# Reading the interface between a minibinder and a Dietzia lipoprotein

The target is an LppP/LprE family lipoprotein from Dietzia, possibly a single domain of it.

Target sequence: MTESAEAGSESSAASTSTSEPAPEPTPTECSPSSVPVATDAAGIAPPLPGASWSVWQTDNLCGPLGYAELATTGGTGSSPTQLLLYNEGEFLGTGIRCNALGQVTGSTEDSVSVQYRWPVGNDSNANMSGRADVMFRWNGSSVDMIGSLPLEKFGAGC

Its site consists mostly of loops. One, from Gly74 to Pro80, offers small side chains and hydroxyl groups, while another, from Gly121 to Asn127, is largely polar. Nearby, Leu101, Trp118, Pro119, Met128 and Phe154 form a hydrophobic patch. The binder, an 85-residue minibinder, meets this site with its strands and loops.

Starting binder sequence: MKILAYYKLNNIIKRIVDKDEEILYAVLEANLYFEKYSIDFYDGDEVIDSVIITKEEFEEIKEFVLKNFKIDKDKYFIDYYYFKI

Modelled complex:
């Protein structure tokens, strides 16, 4: 005779604040604000000696493939960037190992498209004409990179 | 080509003085990732001219810019100087 309980259908009583953290490493359901992007950014190689990362943009952190786009603190559009990748709030690592000049150009629930740039010949810092586009895609267990990058054209650490 | 950078900067300044353009920006930048030094000149968001310079020219022009222009940013690790002409 426990129908007094959880008039759960109105779910009214069921939503008491007695819910407790999950026993898994993630004690609560994923929410974008609970993903420790700044901590993860501080844990990867800095953009340059003595420099640091700023989080410029995040999206879909709790989805199949989320990302955080990092920019060099106090940098320009020609300063190093990096891409942090996430699956359902879990940090997977960076898009590529080296720091580079990448910009997110689009995304879906399970993919992130990035254009990488580099200087060719007499390009100035504002007019880099080297260009390659890739897509990072969640395949259900890891991230694939579709496309290729001429890593020998990138700066140091590549 | 340090002299060329000064000539381009002076030509841009002269153009502003002789014309009714009120918003022209320049970015003096040391890109330490690619080891590339440049001045890029903007009209709004559009780059209208650029000069590639040496590291030595960057340091000389930096002294000139710091004396003669108001700098909007103070960056010790990434050396760029945004200034309104």
């Amino acid at each position: 005779m426990t129908e007094s309980a959880e008039a759960g259908s109105e779910s009214s009583a069921a939503s008491t604040s007695t819910s407790e953290p999950a026993p898994e490493p993630t004690p609560t359901e994923c929410s974008p604000s609970s993903v420790p992007v700044a901590t993860d950014a501080a844990g990867i190689a800095p953009p340059l000696p003595g420099a640091s990362w700023s989080v410029w943009q995040t999206d879909n952190l709790c989805g199949p493939l989320g990302y955080a786009e990092l920019a060099t603190t106090g940098g320009t559009g020609s300063s190093p960037t990096q891409l942090l990748l996430y699956n359902e709030g879990e940090f997977l690592g960076t898009g590529i190992r080296c720091n580079a000049l990448g910009q997110v150009t689009g995304s879906t629930e399970d993919s992130v498209s990035v254009q990488y740039r580099w200087p060719v010949g007499n390009d100035s810092n504002a007019n880099m004409s080297g260009r390659a586009d890739v897509m990072f895609r969640w395949n259900g267990s890891s991230v694939d990179m579709i496309g290729s990058l001429p890593l020998e054209k990138f700066g140091a650490g590549c | 080509m340090k002299i060329l950078a000064y000539y381009k900067l002076n030509n841009i300044i002269k153009r502003i003085v002789d014309k009714d353009e009120e918003i022209l920006y320049a970015v003096l930048e040391a890109n330490l990732y690619f080891e590339k030094y440049s001045i890029d000149f903007y009209d709004g968001d559009e780059v209208i001219d650029s000069v590639i310079i040496t590291k030595e020219e960057f340091e000389e022009i930096k002294e000139f810019v710091l004396k003669n222009f108001k700098i909007d940013k103070d960056k010790y690790f990434i050396d760029y100087y945004y200034f309104k002409i």

Every structure and every statement about binding here comes from computation rather than measurement. Each variant is built on the best design so far, called the incumbent, and compared with it. Edits always refer to the binder.

## The first strand and its neighbors

The first variant combines E29Q, L32W, Y33W and V47Q, and its predicted target engagement is greatly reduced relative to the starting design. In that design, binder Tyr33 rests against target Pro80 and Ala100 and hydrogen-bonds to the backbone of Asn99 and Gly155. Adjacent tryptophans may crowd the binder's loop, but the variant cannot be placed reliably, so its contacts are unknown.

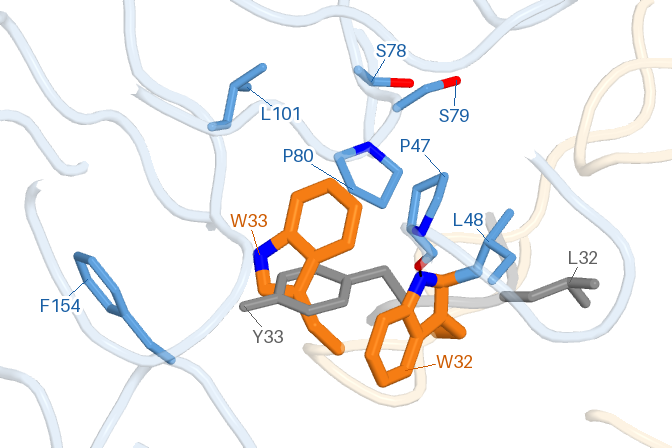
Y33W and L32W near target Leu48, Pro80 and Phe154, with old side chains gray, new ones orange and target residues blue. Here and below, any dashes link polar atoms that lie close in one sampled model; some don't hold up in repeat predictions, and the text doesn't count them.

In models of the complex, the I12V, V27I, Y33M, V47N variant binds more favorably and becomes the incumbent. Binder Met33 keeps the contact with target Pro80 and Ala100 while giving up the tyrosine's hydrogen bonds, which suggests they are dispensable. Where valine only grazed the target, binder Asn47 lies against Ala126 and hydrogen-bonds to Asn127, a sensible pairing of polar residues. Binder Ile27 brushes target Thr76, and position 12 makes no lasting contact. No single edit can take the credit.

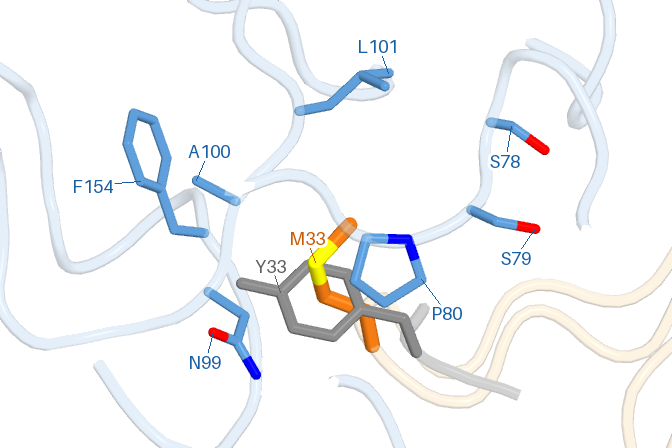
Y33M beside target Pro80, Asn99 and Ala100.

Following E29K and Y80H, the complex shows improved predicted binding, and both edits are carried forward. Binder Glu29 hydrogen-bonded to target Thr76 and Ser78; lysine bonds to Thr76 and Ser79 and still lies along Asn125. Hydroxyls can both donate and accept hydrogen bonds, so lysine's reach may matter more than its charge. Binder His80 preserves the tyrosine's bond to the backbone of target Gly74 and its contact with Gly75 and Thr76.

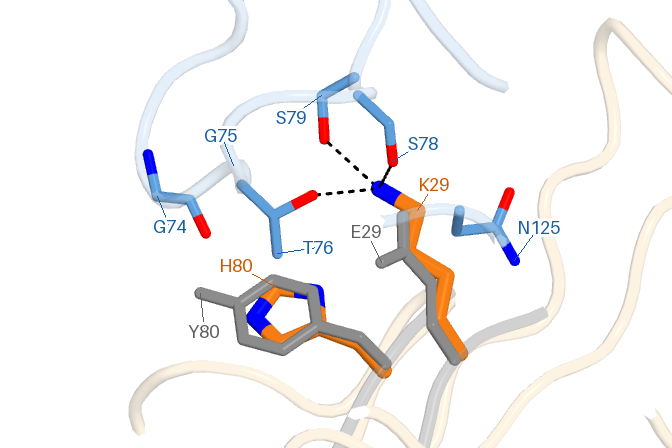
E29K and Y80H with target Gly74, Thr76, Ser79 and Asn125.

The predicted effect of K29S, F34L and H80Y is a sharp drop in target engagement. In the incumbent, binder Phe34 spans the target's hydrophobic patch. Leucine may cover it less fully, and serine is probably too short to reach the partners of binder Lys29, but no dependable model of the complex is available to check either idea.

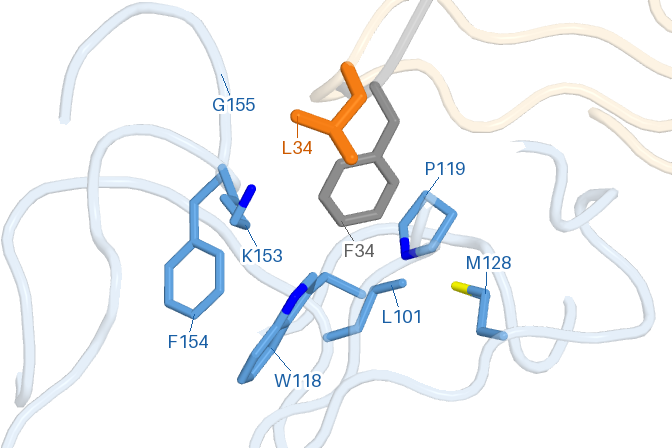
F34L among target Leu101, Trp118, Pro119, Met128 and Phe154.

When modelled with the target, the K29P, N31T, H80K variant binds far less favorably than the incumbent. Its position is uncertain, so only the old contacts offer clues. Binder Asn31 hydrogen-bonds to target Ser78 and Asn125, linking the two loops in a way the shorter threonine may not manage. Proline, which lacks a backbone amide hydrogen, could also disrupt the first strand.

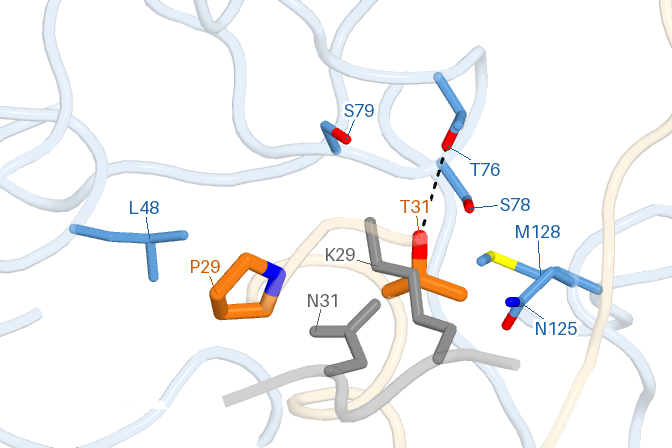
N31T and K29P near target Thr76, Ser78 and Asn125.

## The helices behind the binding face

Following A5L and F64Y, predicted binding is essentially unchanged, and the incumbent stays. The two positions sit in the binder's first and second helices, and neither holds a contact with the target before or after the change.

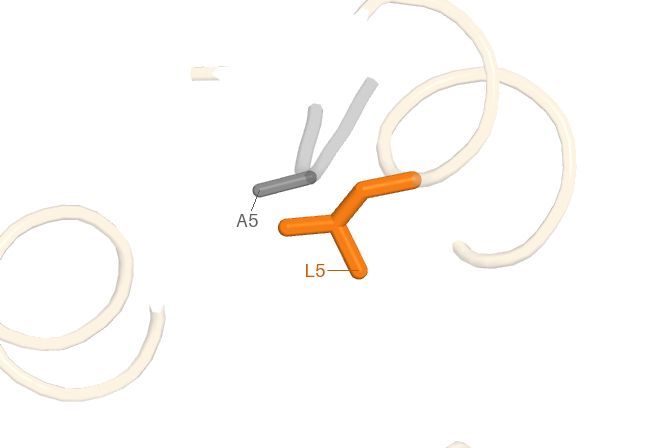
A5L, with the old binder superimposed on the new pose and no target residue near enough to draw.

## The loop at positions 33 and 34 and the surrounding strands

With L24I, M33Y, F34Y and N47V, computed target engagement falls far below the incumbent's. No trustworthy arrangement of the complex emerges. Tyrosine at binder position 34 would bring a hydroxyl into the hydrophobic patch, where it might lack a partner, and valine at 47 cannot make asparagine's side-chain hydrogen bond to target Asn127.

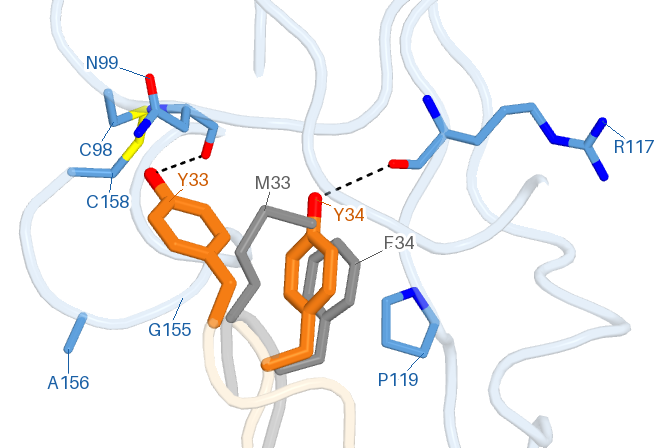
F34Y and M33Y with target Asn99, Arg117, Pro119 and Gly155.

The I27L, K29R, M33Q, K36G variant is predicted to bind much less favorably. In the incumbent's second strand, Lys36 runs along target Pro119, Asp123 and Asn125 and hydrogen-bonds to the backbone of Gly121 and Asp123. Glycine removes that side chain and may loosen the strand, while glutamine makes position 33 more polar. The new contacts cannot be established.

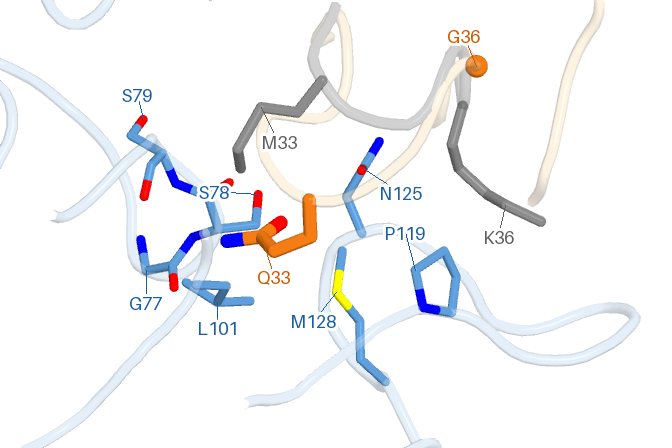
M33Q and K36G, overlaid on the earlier design's pose, near target Ser78, Pro119 and Asn125.

Following K29L, M33Y, F34G and S38I, modelled binding is severely impaired. The variant finds no convincing placement. It lacks the ring that covered the hydrophobic patch, and it puts hydrocarbon where binder Lys29 bonded to target Thr76 and Ser79 and where binder Ser38 bonded to target Asn125. Any of these losses could matter.

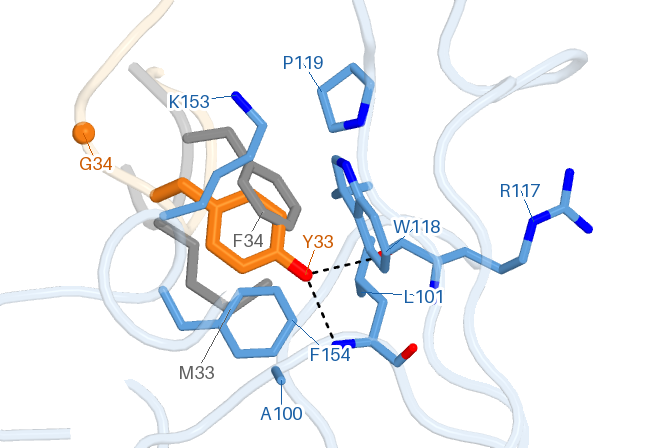
M33Y and F34G beside target Ala100, Leu101, Trp118 and Phe154.

The expected effect of E21K, M33Y, I78F and H80F is a large reduction in target engagement. Binder Tyr33 touches target Leu48, Pro80 and Asn99 but loses methionine's contact with Ala100. Binder Phe80 still covers target Gly75 and Thr76, yet its ring cannot make histidine's hydrogen bond to Gly74. Binder Phe78 adds target Ala51 to the contact with Leu48, and position 21 stays out of the interface. Added aromatic surface apparently does not make up for what is lost.

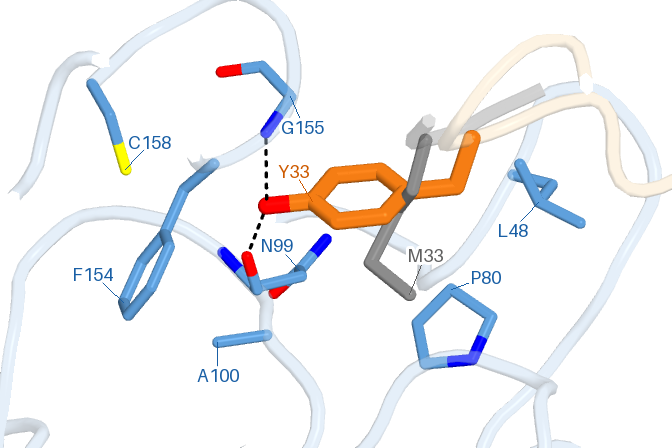
M33Y with target Leu48, Pro80, Asn99 and Ala100.

In the computed complex, the K29Q, F34L, S38Q, I52F variant binds far less favorably than the incumbent. Binder Ser38 and Ile52 both sit against target Ser124, so larger residues could crowd that loop, and the aromatic ring at position 34 is again missing. The variant's geometry is too uncertain to distinguish these explanations.

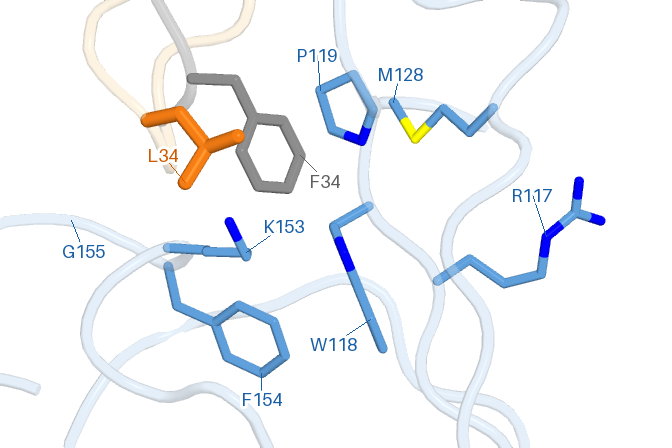
F34L near target Trp118, Pro119, Met128 and Phe154.

Following K29E, M33Y and N47V, which restore three starting residues, predicted binding is strongly impaired. The original contacts return, including the hydrogen bonds from binder Tyr33 to the backbone of target Asn99 and Gly155. Meanwhile the bonds to target Ser79 and Asn127 disappear. Unedited residues are affected too: binder Ile27, Lys36 and His80 lose contacts with target Thr76, Gly121 and Gly75, respectively. Hydrogen bonds gained at one position are thus a poor guide to the whole interface.

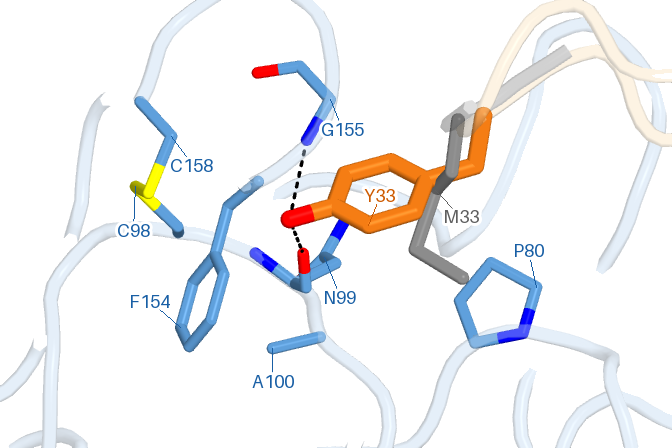
M33Y beside target Pro80, Asn99, Ala100 and Gly155.

With M33W, S50Y and I52L, predicted target engagement is much reduced. Binder Ser50, in the third strand, hydrogen-bonds to target Ser124, and tyrosine would hold its hydroxyl much farther out. Tryptophan may likewise be too bulky beside target Pro80 and Ala100. Without a reliable structure, both remain inferences.

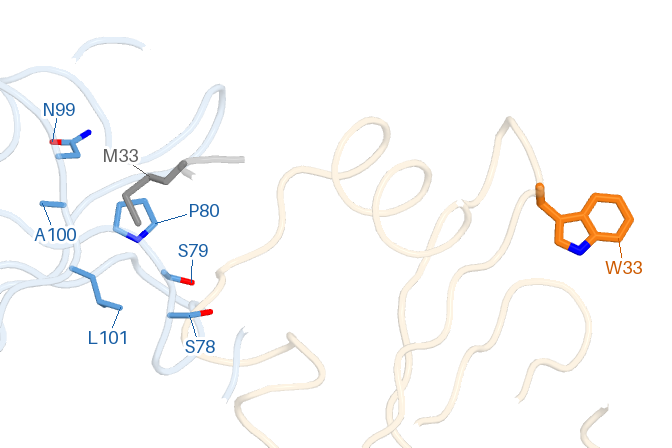
M33W, overlaid on the earlier design's pose, with target Pro80, Asn99 and Ala100.

The N31D, F34V, D40G, Y42H variant is modelled to bind far less favorably. How it would sit on the target is unclear. Aspartate at binder position 31 lacks asparagine's side-chain hydrogen-bond donor, valine offers the hydrophobic patch little reach, and glycine removes the side chain with which binder Asp40 meets target Ser124 and Ala126.

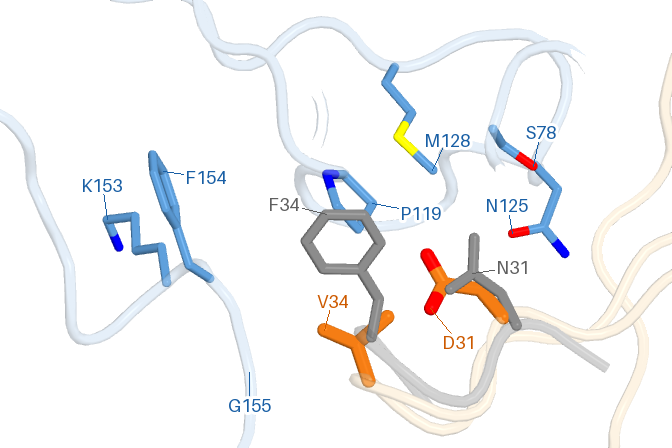
F34V and N31D, overlaid on the earlier design's pose, near target Ser78, Asn125, Met128 and Phe154.

Following K29E, F34M, K36R and I78L, the complex shows greatly impaired predicted binding. Binder Met34 reaches most of the hydrophobic patch but misses target Met128. Binder Arg36 keeps lysine's hydrogen bonds but no longer lies against target Asp123, and binder Leu78 leaves target Leu48. Binder Glu29 trades target Ser79 for Ser78, while binder Asn31 loses its bond to the backbone of that same Ser78. Several small losses of fit seem to add up.

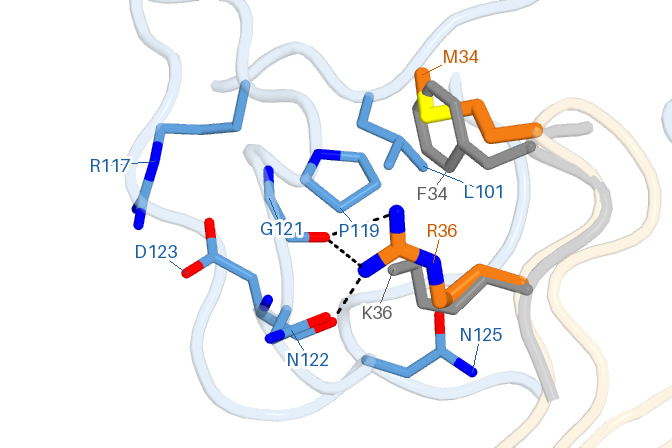
K36R and F34M with target Leu101, Pro119, Gly121 and Asp123.

## The framework around the interface

The predicted effect of V51I, F64Y and Y81F is improved target engagement, and this variant becomes the incumbent. The edits lie in the binder's third strand, second helix and fourth strand, and none makes a persistent target contact before or after. Binder Ile27 even loses its contact with target Thr76. The contacts do not explain the gain, though better support for the binding face is possible.

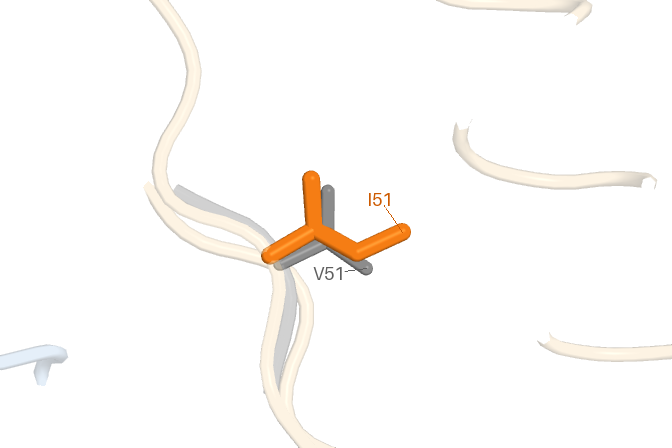
V51I, with no target residue near enough to draw.

In models of the complex, the A5L, Y6K, E22D, E63D variant binds more favorably, and all four edits are kept. These helix and loop positions have no stable contact with the target in either form, and binder Ile52 loses its contact with target Asp123, so the interface again offers no explanation. A5L appeared earlier in a neutral pair, but on a different background, which leaves its contribution open.

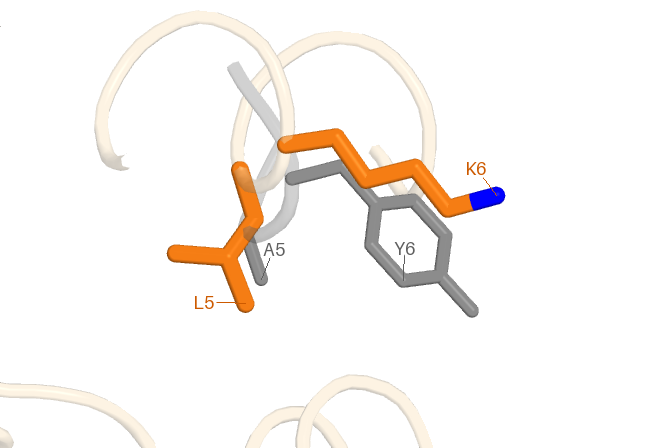
A5L and Y6K, with no target residue within drawing range.

## The strand positions facing the two polar loops

Following K29Y and K36R, predicted binding is heavily impaired. In the incumbent, Lys29 now hydrogen-bonds to target Thr76, Ser78 and Ser79; tyrosine loses these bonds and only rests on Asn125. Binder Arg36 retains the bonds to target Gly121 and Asp123 but loses the backbone bond to Asn125. Binder Asn31 and Asp40 also lose bonds to target Ser78 and Ser124, respectively, suggesting that the bulkier pair disturbs a shared polar network.

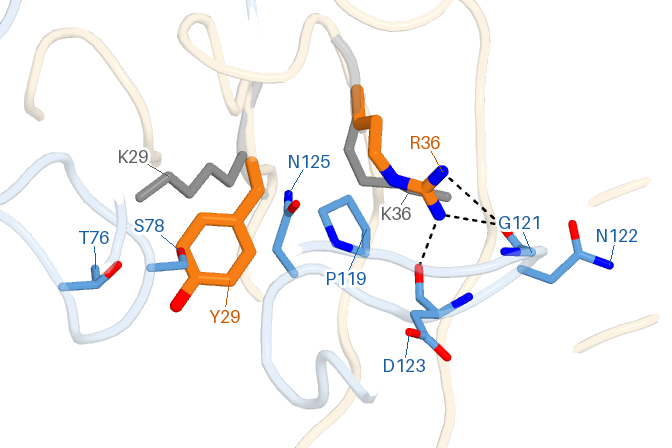
K36R and K29Y near target Thr76, Ser78, Asp123 and Asn125.

## The whole interface

The best design overall is the variant that introduces A5L, Y6K, E22D and E63D. It also carries I12V, V27I, E29K, Y33M, V47N, V51I, F64Y, Y80H and Y81F. It is predicted to bind far better than the start, and its interface is modelled with confidence.

Final binder sequence: MKILLKYKLNNVIKRIVDKDEDILYAILKANLMFEKYSIDFYDGDENIDSIIITKEEFEEIKDYVLKNFKIDKDKYFIDHFYFKI

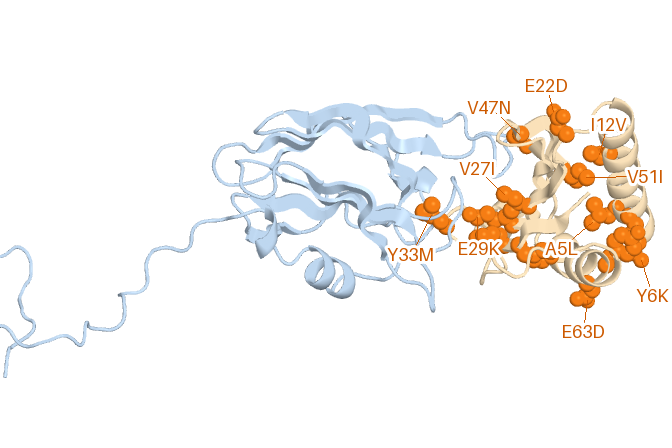
The whole final complex, with the target pale blue, the binder pale orange and side chains that differ from the start as orange spheres.

The predictions favor a hydrophobic binder loop flanked by polar strands. In that loop, Phe34 covers the patch around target Trp118 and Phe154, and a flexible Met33 lies against target Pro80 and Ala100. Facing the target loop that holds Thr76, they favor lysine at binder position 29, asparagine at 31 and a ring able to hydrogen-bond, such as histidine, at 80. Facing the loop that holds Ser124, they favor lysine at 36, compact polar residues at 38, 40, 47 and 50, and isoleucine at 52. Binder Phe77 and Ile78 add nonpolar contact, and edits away from the target are also worth exploring.

The predictions disfavor variants that replace binder Phe34, Asn31 or either interface lysine, put an aromatic residue back at 33, or enlarge the serines at 38 and 50. Because those edits always come with others, they are patterns to avoid rather than proven effects of single residues.